# A nanobody against the DnaJ J domain

A histidine sits in a loop at this binding site, part of the His-Pro-Asp motif that is the signature of J domains. The target is the J domain of the chaperone protein DnaJ from Coxiella burnetii, and the binder is a nanobody.

Target sequence: DYYEVLGVNRNATEAEVKKAFRRLAMKYHPDRNPGDKDAEVKFKEAREAYEVLCDSRKRASYDQFG

Starting nanobody: EVQLVESGGGLVQAGGSLRLSCAASGSIDSAILMGWYRQAPGKQRVVVASIGIDGSTYYSNSVKGRFTISRDNAKNTVYLQMNSLKPEDTAVYYCWLFSDTINDYWGQGTQVTVSS

Computed backbone of the complex, before any changes:
């Protein structure tokens, strides 16, 4: 669940989604966590969730079908 | 689009110091991370240091204690103070920026050469 990945409510605003992604990206970016496979997975999951939830069209489709 | 402009590279003797600057321009309102990579001849480009919008820093083990990264958030400019330089630090240094639009931006690179 993309909302759970970012740690935000299902009714989160775009600003709240962006803020959540920024926090996770700074924490888990692979270049700040070299060799850490857990961080790599978490960063990839956060990026995937953000790419869908930050775009109103993709978010609407996700909410409907995902 | 973000453009990164590096300055401050050059030739310096071992034990010397250089200060690199990288200014970000264009449509960026905030960068999540900015930093520096370097690429020595015949080697892969590797991270040297990074700084987040929260001020947190990261240094590779090879430069800890010798290099200091800092950031002017108002100017979206990152600085790398390089002290106690060694011939092993010889490389092209690239400025890097990771934005909240999920983009990586790279400068063209600045040569740093440390002579023995």
């Amino acid at each position: 669940d993309y909302y759970e990945v970012l740690g935000v409510n299902r009714n989160a605003t775009e600003a709240e989604v962006k803020k959540a992604f920024r926090r996770l990206a700074m924490k888990y970016h692979p270049d700040r966590n070299p060799g850490d496979k857990d961080a790599e997975v978490k960063f990839k999951e956060a990026r995937e969730a953000y790419e869908v939830l930050c775009d109103s069209r993709k978010r609407a489709s996700y909410d409907q079908f995902g | 689009e973000v453009q990164l402009v590096e300055s401050g590279g050059g030739l310096v003797q071992a034990g010397g110091s250089l200060r690199l600057s990288c200014a970000a321009s264009g449509s960026i309102d905030s960068a999540i991370l900015m930093g520096w990579y370097r690429q020595a001849p015949g080697k892969q480009r590797v991270v040297v240091a990074s700084i987040g919008i929260d001020g947190s820093t990261y240094y590779s083990n090879s430069v800890k204690g010798r290099f200091t990264i800092s950031r002017d958030n108002a100017k979206n400019t990152v600085y790398l103070q390089m002290n106690s330089l060694k011939p092993e630090d010889t490389a092209v240094y690239y400025c890097w920026l990771f934005s909240d639009t999920i983009n990586d931006y790279w400068g063209q690179g600045t040569q740093v050469t440390v002579s023995s």

The structures here are computed, so every effect on binding is a prediction, not a measurement. Residues are numbered sequentially along each chain, without an antibody numbering scheme. Each step alters the template, meaning the best design so far.

## Around the target's H29 and R32

Q: In CDR2, the binder's G52 only grazes the target's M26 and R32. Would G52F make the binder better?

A: Probably not; it looks worse. The model finds no reliable placement for the nanobody, perhaps because a ring cannot fit where glycine sits.

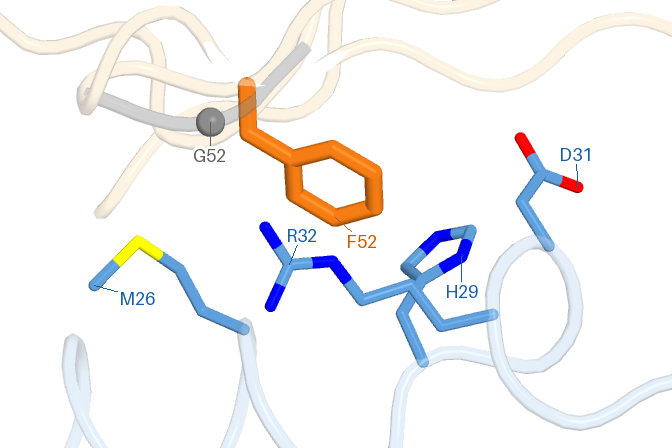
G52F near the target's M26, H29, D31 and R32, with the old side chain gray, the new one orange and target residues blue. Each close-up shows one of several predicted models, with close polar atoms joined by dashes; the text follows the consensus of the predictions, so the two can differ.

Q: The binder's L33, in CDR1, rests against the target's H29 and R32, while T57, in CDR2, brushes R32. What's the likely effect of L33Y with T57D?

A: Likely a loss in binding. The pose becomes uncertain. Tyrosine may crowd the target's loop, but either replacement could be responsible.

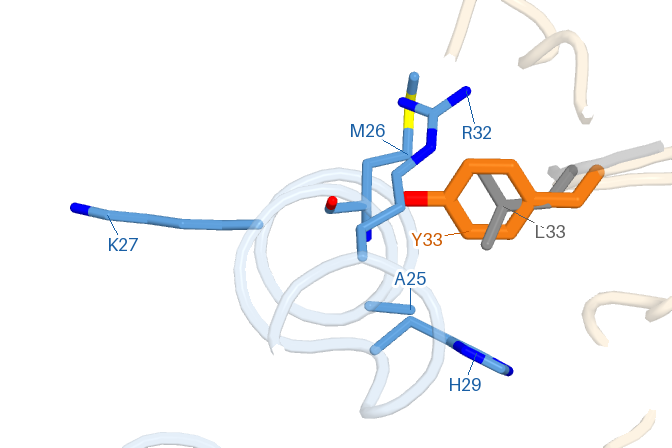
L33Y beside the target's M26, H29 and R32.

Q: The binder's S50, in CDR2, hydrogen-bonds to the target's R32. Is the interaction likely to be reinforced by S50W?

A: No, likely undermined. No dependable pose emerges. Tryptophan removes the hydroxyl and probably takes space the arginine needs.

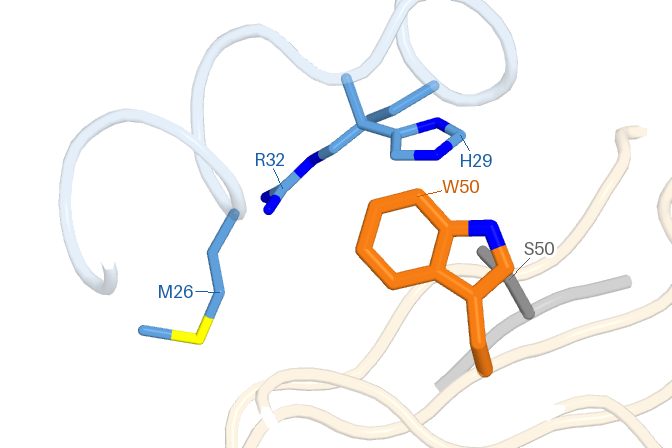
S50W beside the target's M26, H29 and R32.

## CDR3 and CDR1 along the helices

Q: In CDR3, the binder's F98 contacts the target's H29 and F43, and I102 lies against F21, R47, Y50 and E51. Would F98Q with I102Q make the binder better?

A: Probably not; it looks far worse. The model cannot settle on a complex. Polar amides presumably cover this aromatic patch poorly, though their separate effects are unknown.

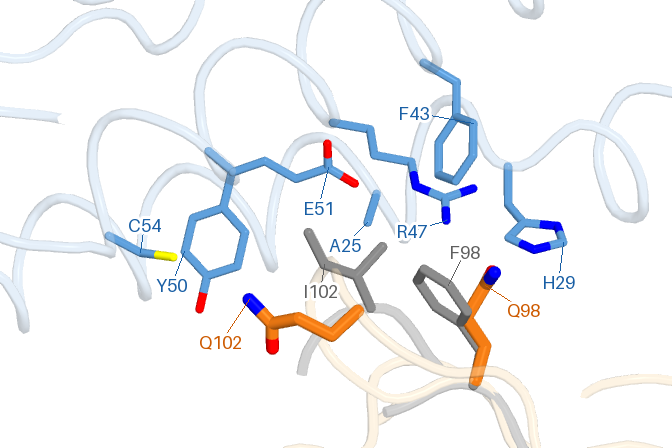
F98Q and I102Q, laid onto the earlier design's pose, near the target's H29, F43, R47 and Y50.

Q: The binder's I28, in CDR1, has no lasting contact with the target. What's the likely effect of I28T?

A: Likely no real change, and the template stays. Threonine also remains clear of the target, which may explain the indifference.

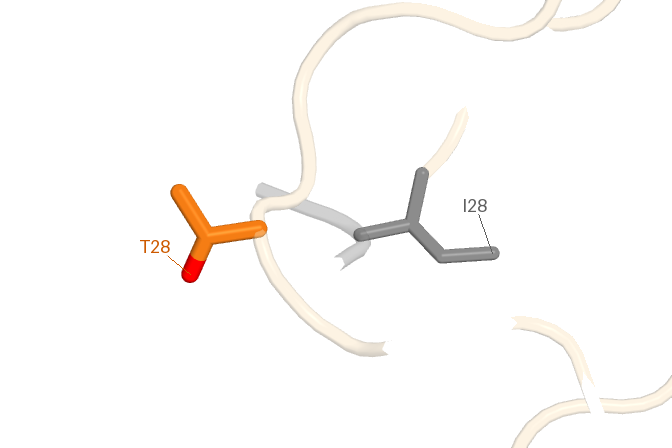
I28T, with no target residue close enough to draw.

## CDR2 beside the target's M26 and R32

Q: The binder's G52 still lightly touches the target's M26 and R32. Is the interaction likely to be reinforced by G52N?

A: No, likely undermined. The pose is again unreliable. Both a polar side chain and a ring fare worse, suggesting that this position needs glycine's small size or backbone freedom.

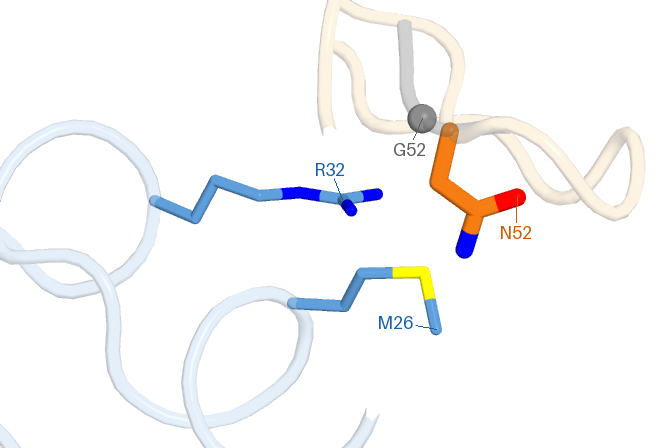
G52N beside the target's M26 and R32.

Q: The binder's I53, in CDR2, leans on the target's M26. Would I53A make the binder better?

A: Probably, yes, and I53A enters the template. Alanine only skims R22 and M26, but the binder's S30 and A31 gain backbone hydrogen bonds to the target's R22. Removing the branched isoleucine may let CDR1 settle against that arginine.

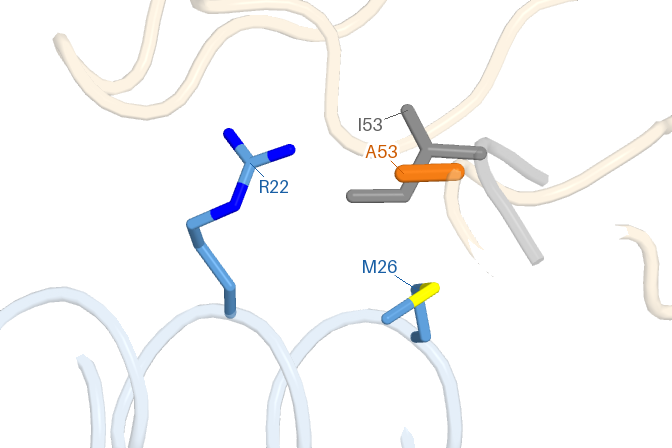
I53A beside the target's R22 and M26.

Q: The binder's Y58, in CDR2, lies against the target's R32 and P34. What's the likely effect of Y58K?

A: Likely a gain in binding, so Y58K is kept. Lysine gives up P34 but stays against R32 and hydrogen-bonds to its backbone. Reaching the backbone plausibly outweighs having like charges nearby.

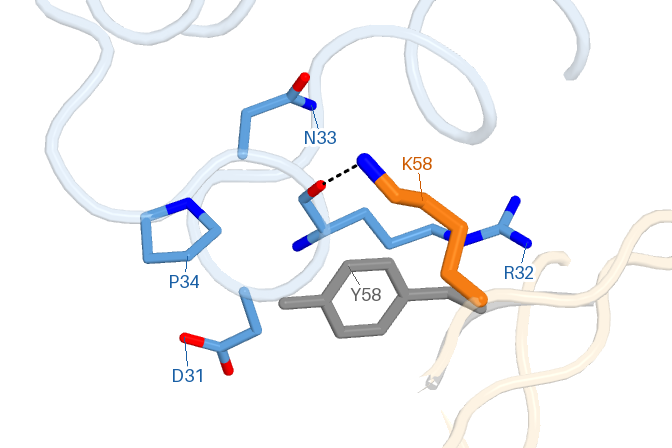
Y58K beside the target's D31, R32, N33 and P34.

## The aromatic patch

Q: The binder's F98 meets the target's H29 and F43, and I102 meets F21, R47, Y50 and E51. Is the interaction likely to be reinforced by F98Y with I102L?

A: Yes, likely reinforced, and both join the template. The partners remain the same, so the contacts do not explain the gain. A subtly better fit is possible, but neither replacement can be credited alone.

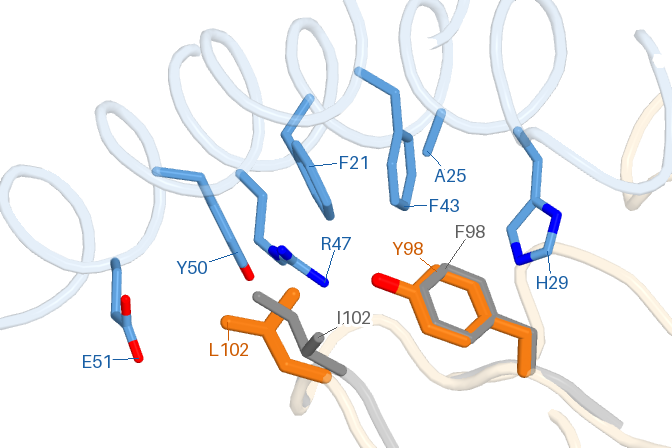
F98Y and I102L among the target's F21, H29, F43, R47, Y50 and E51.

## From the target's loop to its M26 helix

Q: The binder's S50 hydrogen-bonds to the target's R32, and K58 holds that arginine's backbone. Would S50Y with K58Q make the binder better?

A: Probably not; it looks far worse. Y50 of the binder contacts the target's M26 and hydrogen-bonds to H29, while Q58 touches M26 and hydrogen-bonds to R32. However, the binder's S56 loses its bonds to R32, and D100 stops packing against R22. Bulk at position 50 may displace the arrangement, as with tryptophan, though K58Q could contribute.

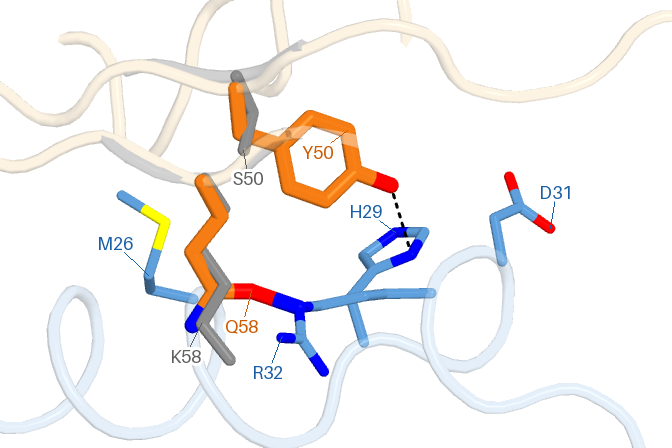
S50Y and K58Q near the target's M26, H29 and R32, with the old binder laid onto the new pose.

Q: The binder's I32, in CDR1, nestles among the target's F21, R22, A25 and M26. What's the likely effect of I32Y?

A: Likely a large loss in binding. No convincing pose remains. Tyrosine is probably too big for this snug, mostly nonpolar spot.

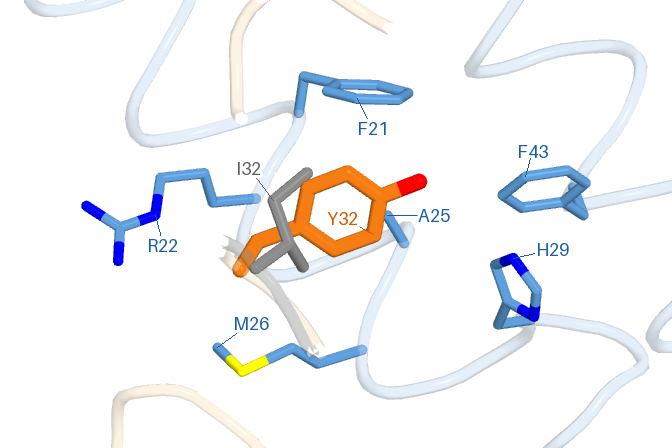
I32Y among the target's F21, R22, A25 and M26.

Q: The binder's L33 now touches the target's M26, H29 and R32, and K58 bonds to the backbone of R32. Is the interaction likely to be reinforced by L33Y with K58E?

A: No, likely badly undermined. The nanobody's placement becomes doubtful. Glutamate cannot donate lysine's hydrogen bond, and tyrosine may again crowd the loop. Neither is tested alone.

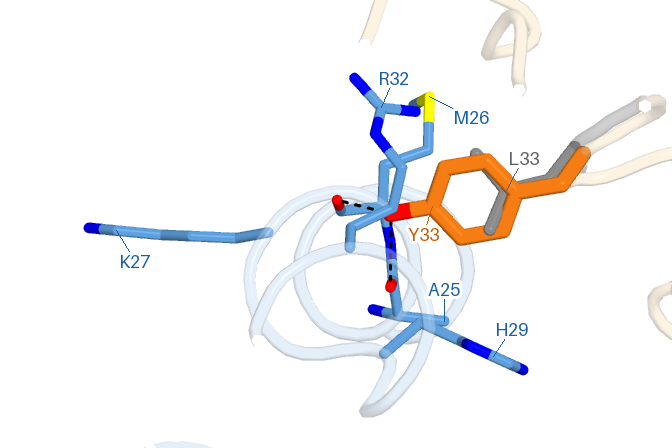
L33Y beside the target's A25, M26, H29 and R32.

Q: The binder's I32 remains against the target's F21, R22, A25 and M26. Would I32L make the binder better?

A: Probably not; it looks far worse. Leucine keeps F21 and R22 but loses A25 and M26. The binder's S30 and A31 lose their bonds to R22, and D100 stops packing there, although it gains a salt bridge to the target's K18. Leucine matches isoleucine in size, so shape appears to matter too.

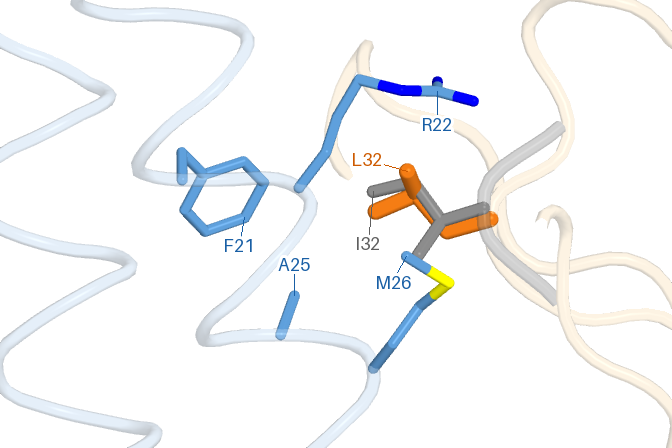
I32L beside the target's F21, R22, A25 and M26.

Q: The binder's M34, in CDR1, makes no steady target contact, and A53 skims the target's R22 and M26. What's the likely effect of M34R with A53F?

A: Likely a gain in binding, and both are carried forward. R34 stays off the target, while F53 lies against R22, R23 and M26. A flat ring may suit these long side chains better than branched isoleucine does, but its contribution is not isolated.

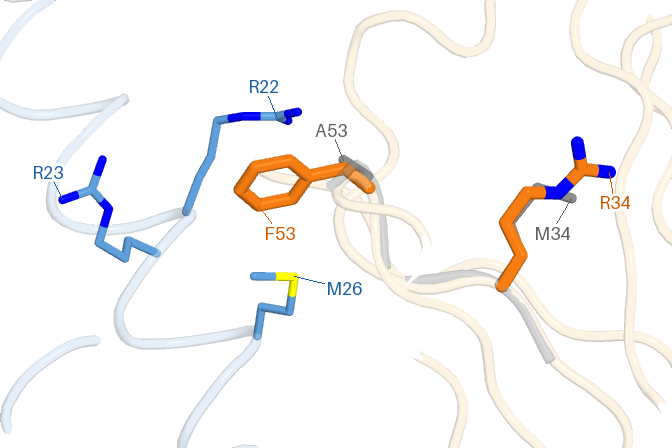
A53F and M34R, with the target's R22, R23 and M26.

## CDR3 and the neighboring helix

Q: The binder's Y98 rests on the target's H29 and F43. Is the interaction likely to be reinforced by Y98L?

A: No, likely undermined. Leucine scarcely reaches H29 and leaves F43. The binder's D100 gains a salt bridge to K18 but loses its backbone bond to the target's Y50, while I32 stops packing on F21 and S50 on R32. A ring seems necessary to span this patch.

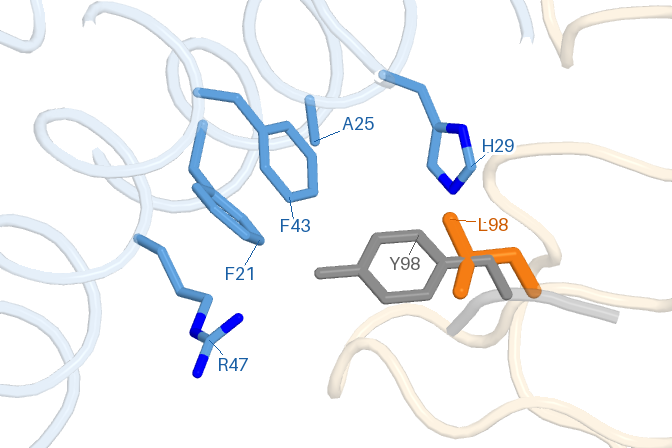
Y98L near the target's F21, H29 and F43.

Q: The binder's L102 contacts the target's F21, R47, Y50 and E51. Would L102V make the binder better?

A: Probably not; it looks worse. Valine keeps F21, R47 and Y50 but loses E51, presumably because it is too short.

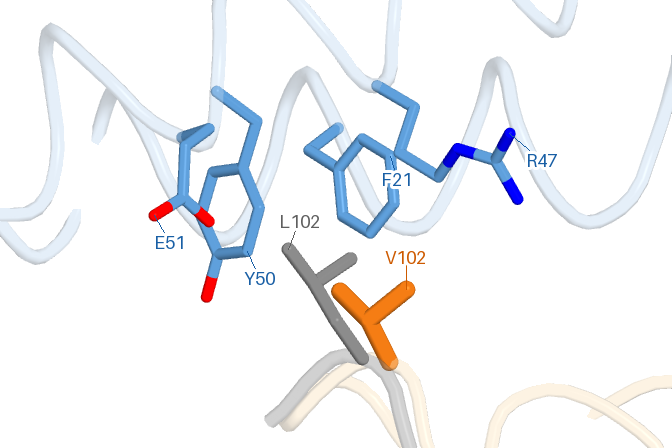
L102V beside the target's F21, R47, Y50 and E51.

Q: The binder's S30, in CDR1, makes a backbone hydrogen bond to the target's R22, and Y98 meets H29 and F43. What's the likely effect of S30R with Y98W?

A: Likely a loss in binding. R30 keeps the bond but brings positive charge close to the target's K18. W98 adds contact with A25, which the binder's I32 loses. Repulsion, crowding or both could be responsible.

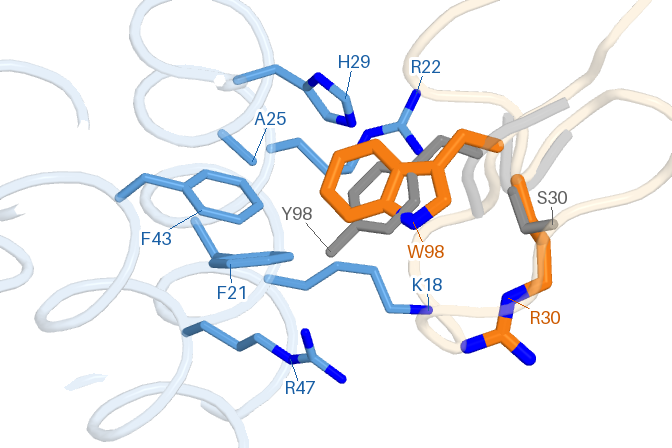
S30R and Y98W near the target's K18, R22, A25, H29 and F43.

## The whole interface

The best design carries M34R, I53F, Y58K, F98Y and I102L. It is predicted to bind far better than the starting nanobody, with a confidently modeled interface.

Best design: EVQLVESGGGLVQAGGSLRLSCAASGSIDSAILRGWYRQAPGKQRVVVASIGFDGSTKYSNSVKGRFTISRDNAKNTVYLQMNSLKPEDTAVYYCWLYSDTLNDYWGQGTQVTVSS

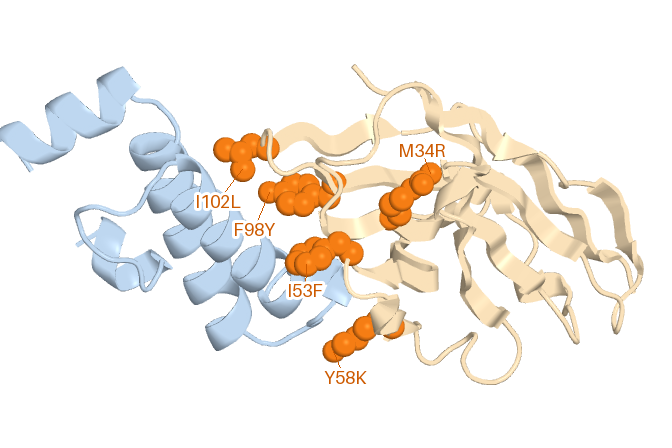
The final complex, with the target pale blue, the binder pale orange and side chains that differ from the start as orange spheres.

On the target's helices, the predictions favor closely fitted nonpolar side chains. Binder position 32 prefers isoleucine, between F21, A25 and M26. Position 98 suits a single aromatic ring across H29 and F43, and 102 suits a leucine-length chain reaching from F21 to E51. Phenylalanine at 53, tested alongside M34R, covers R22, R23 and M26.

Hydrogen bonds and charge hold the target's arginines. R22 meets the binder's backbone at 30 and 31 and the acidic D100. R32 meets the small hydroxyl side chains of S50 and S56, with K58 reaching its backbone. Nearby, the binder's L33 and W96 rest on H29, and Y37 bonds to D31.

The predictions argue against replacing G52, adding bulk at 50, reshaping 32, removing the ring at 98 or shortening 102. Less certainly, because they appear only in pairs, they also disfavor tyrosine at 33, glutamine or glutamate at 58, glutamine on the aromatic patch and positive charge near the target's K18.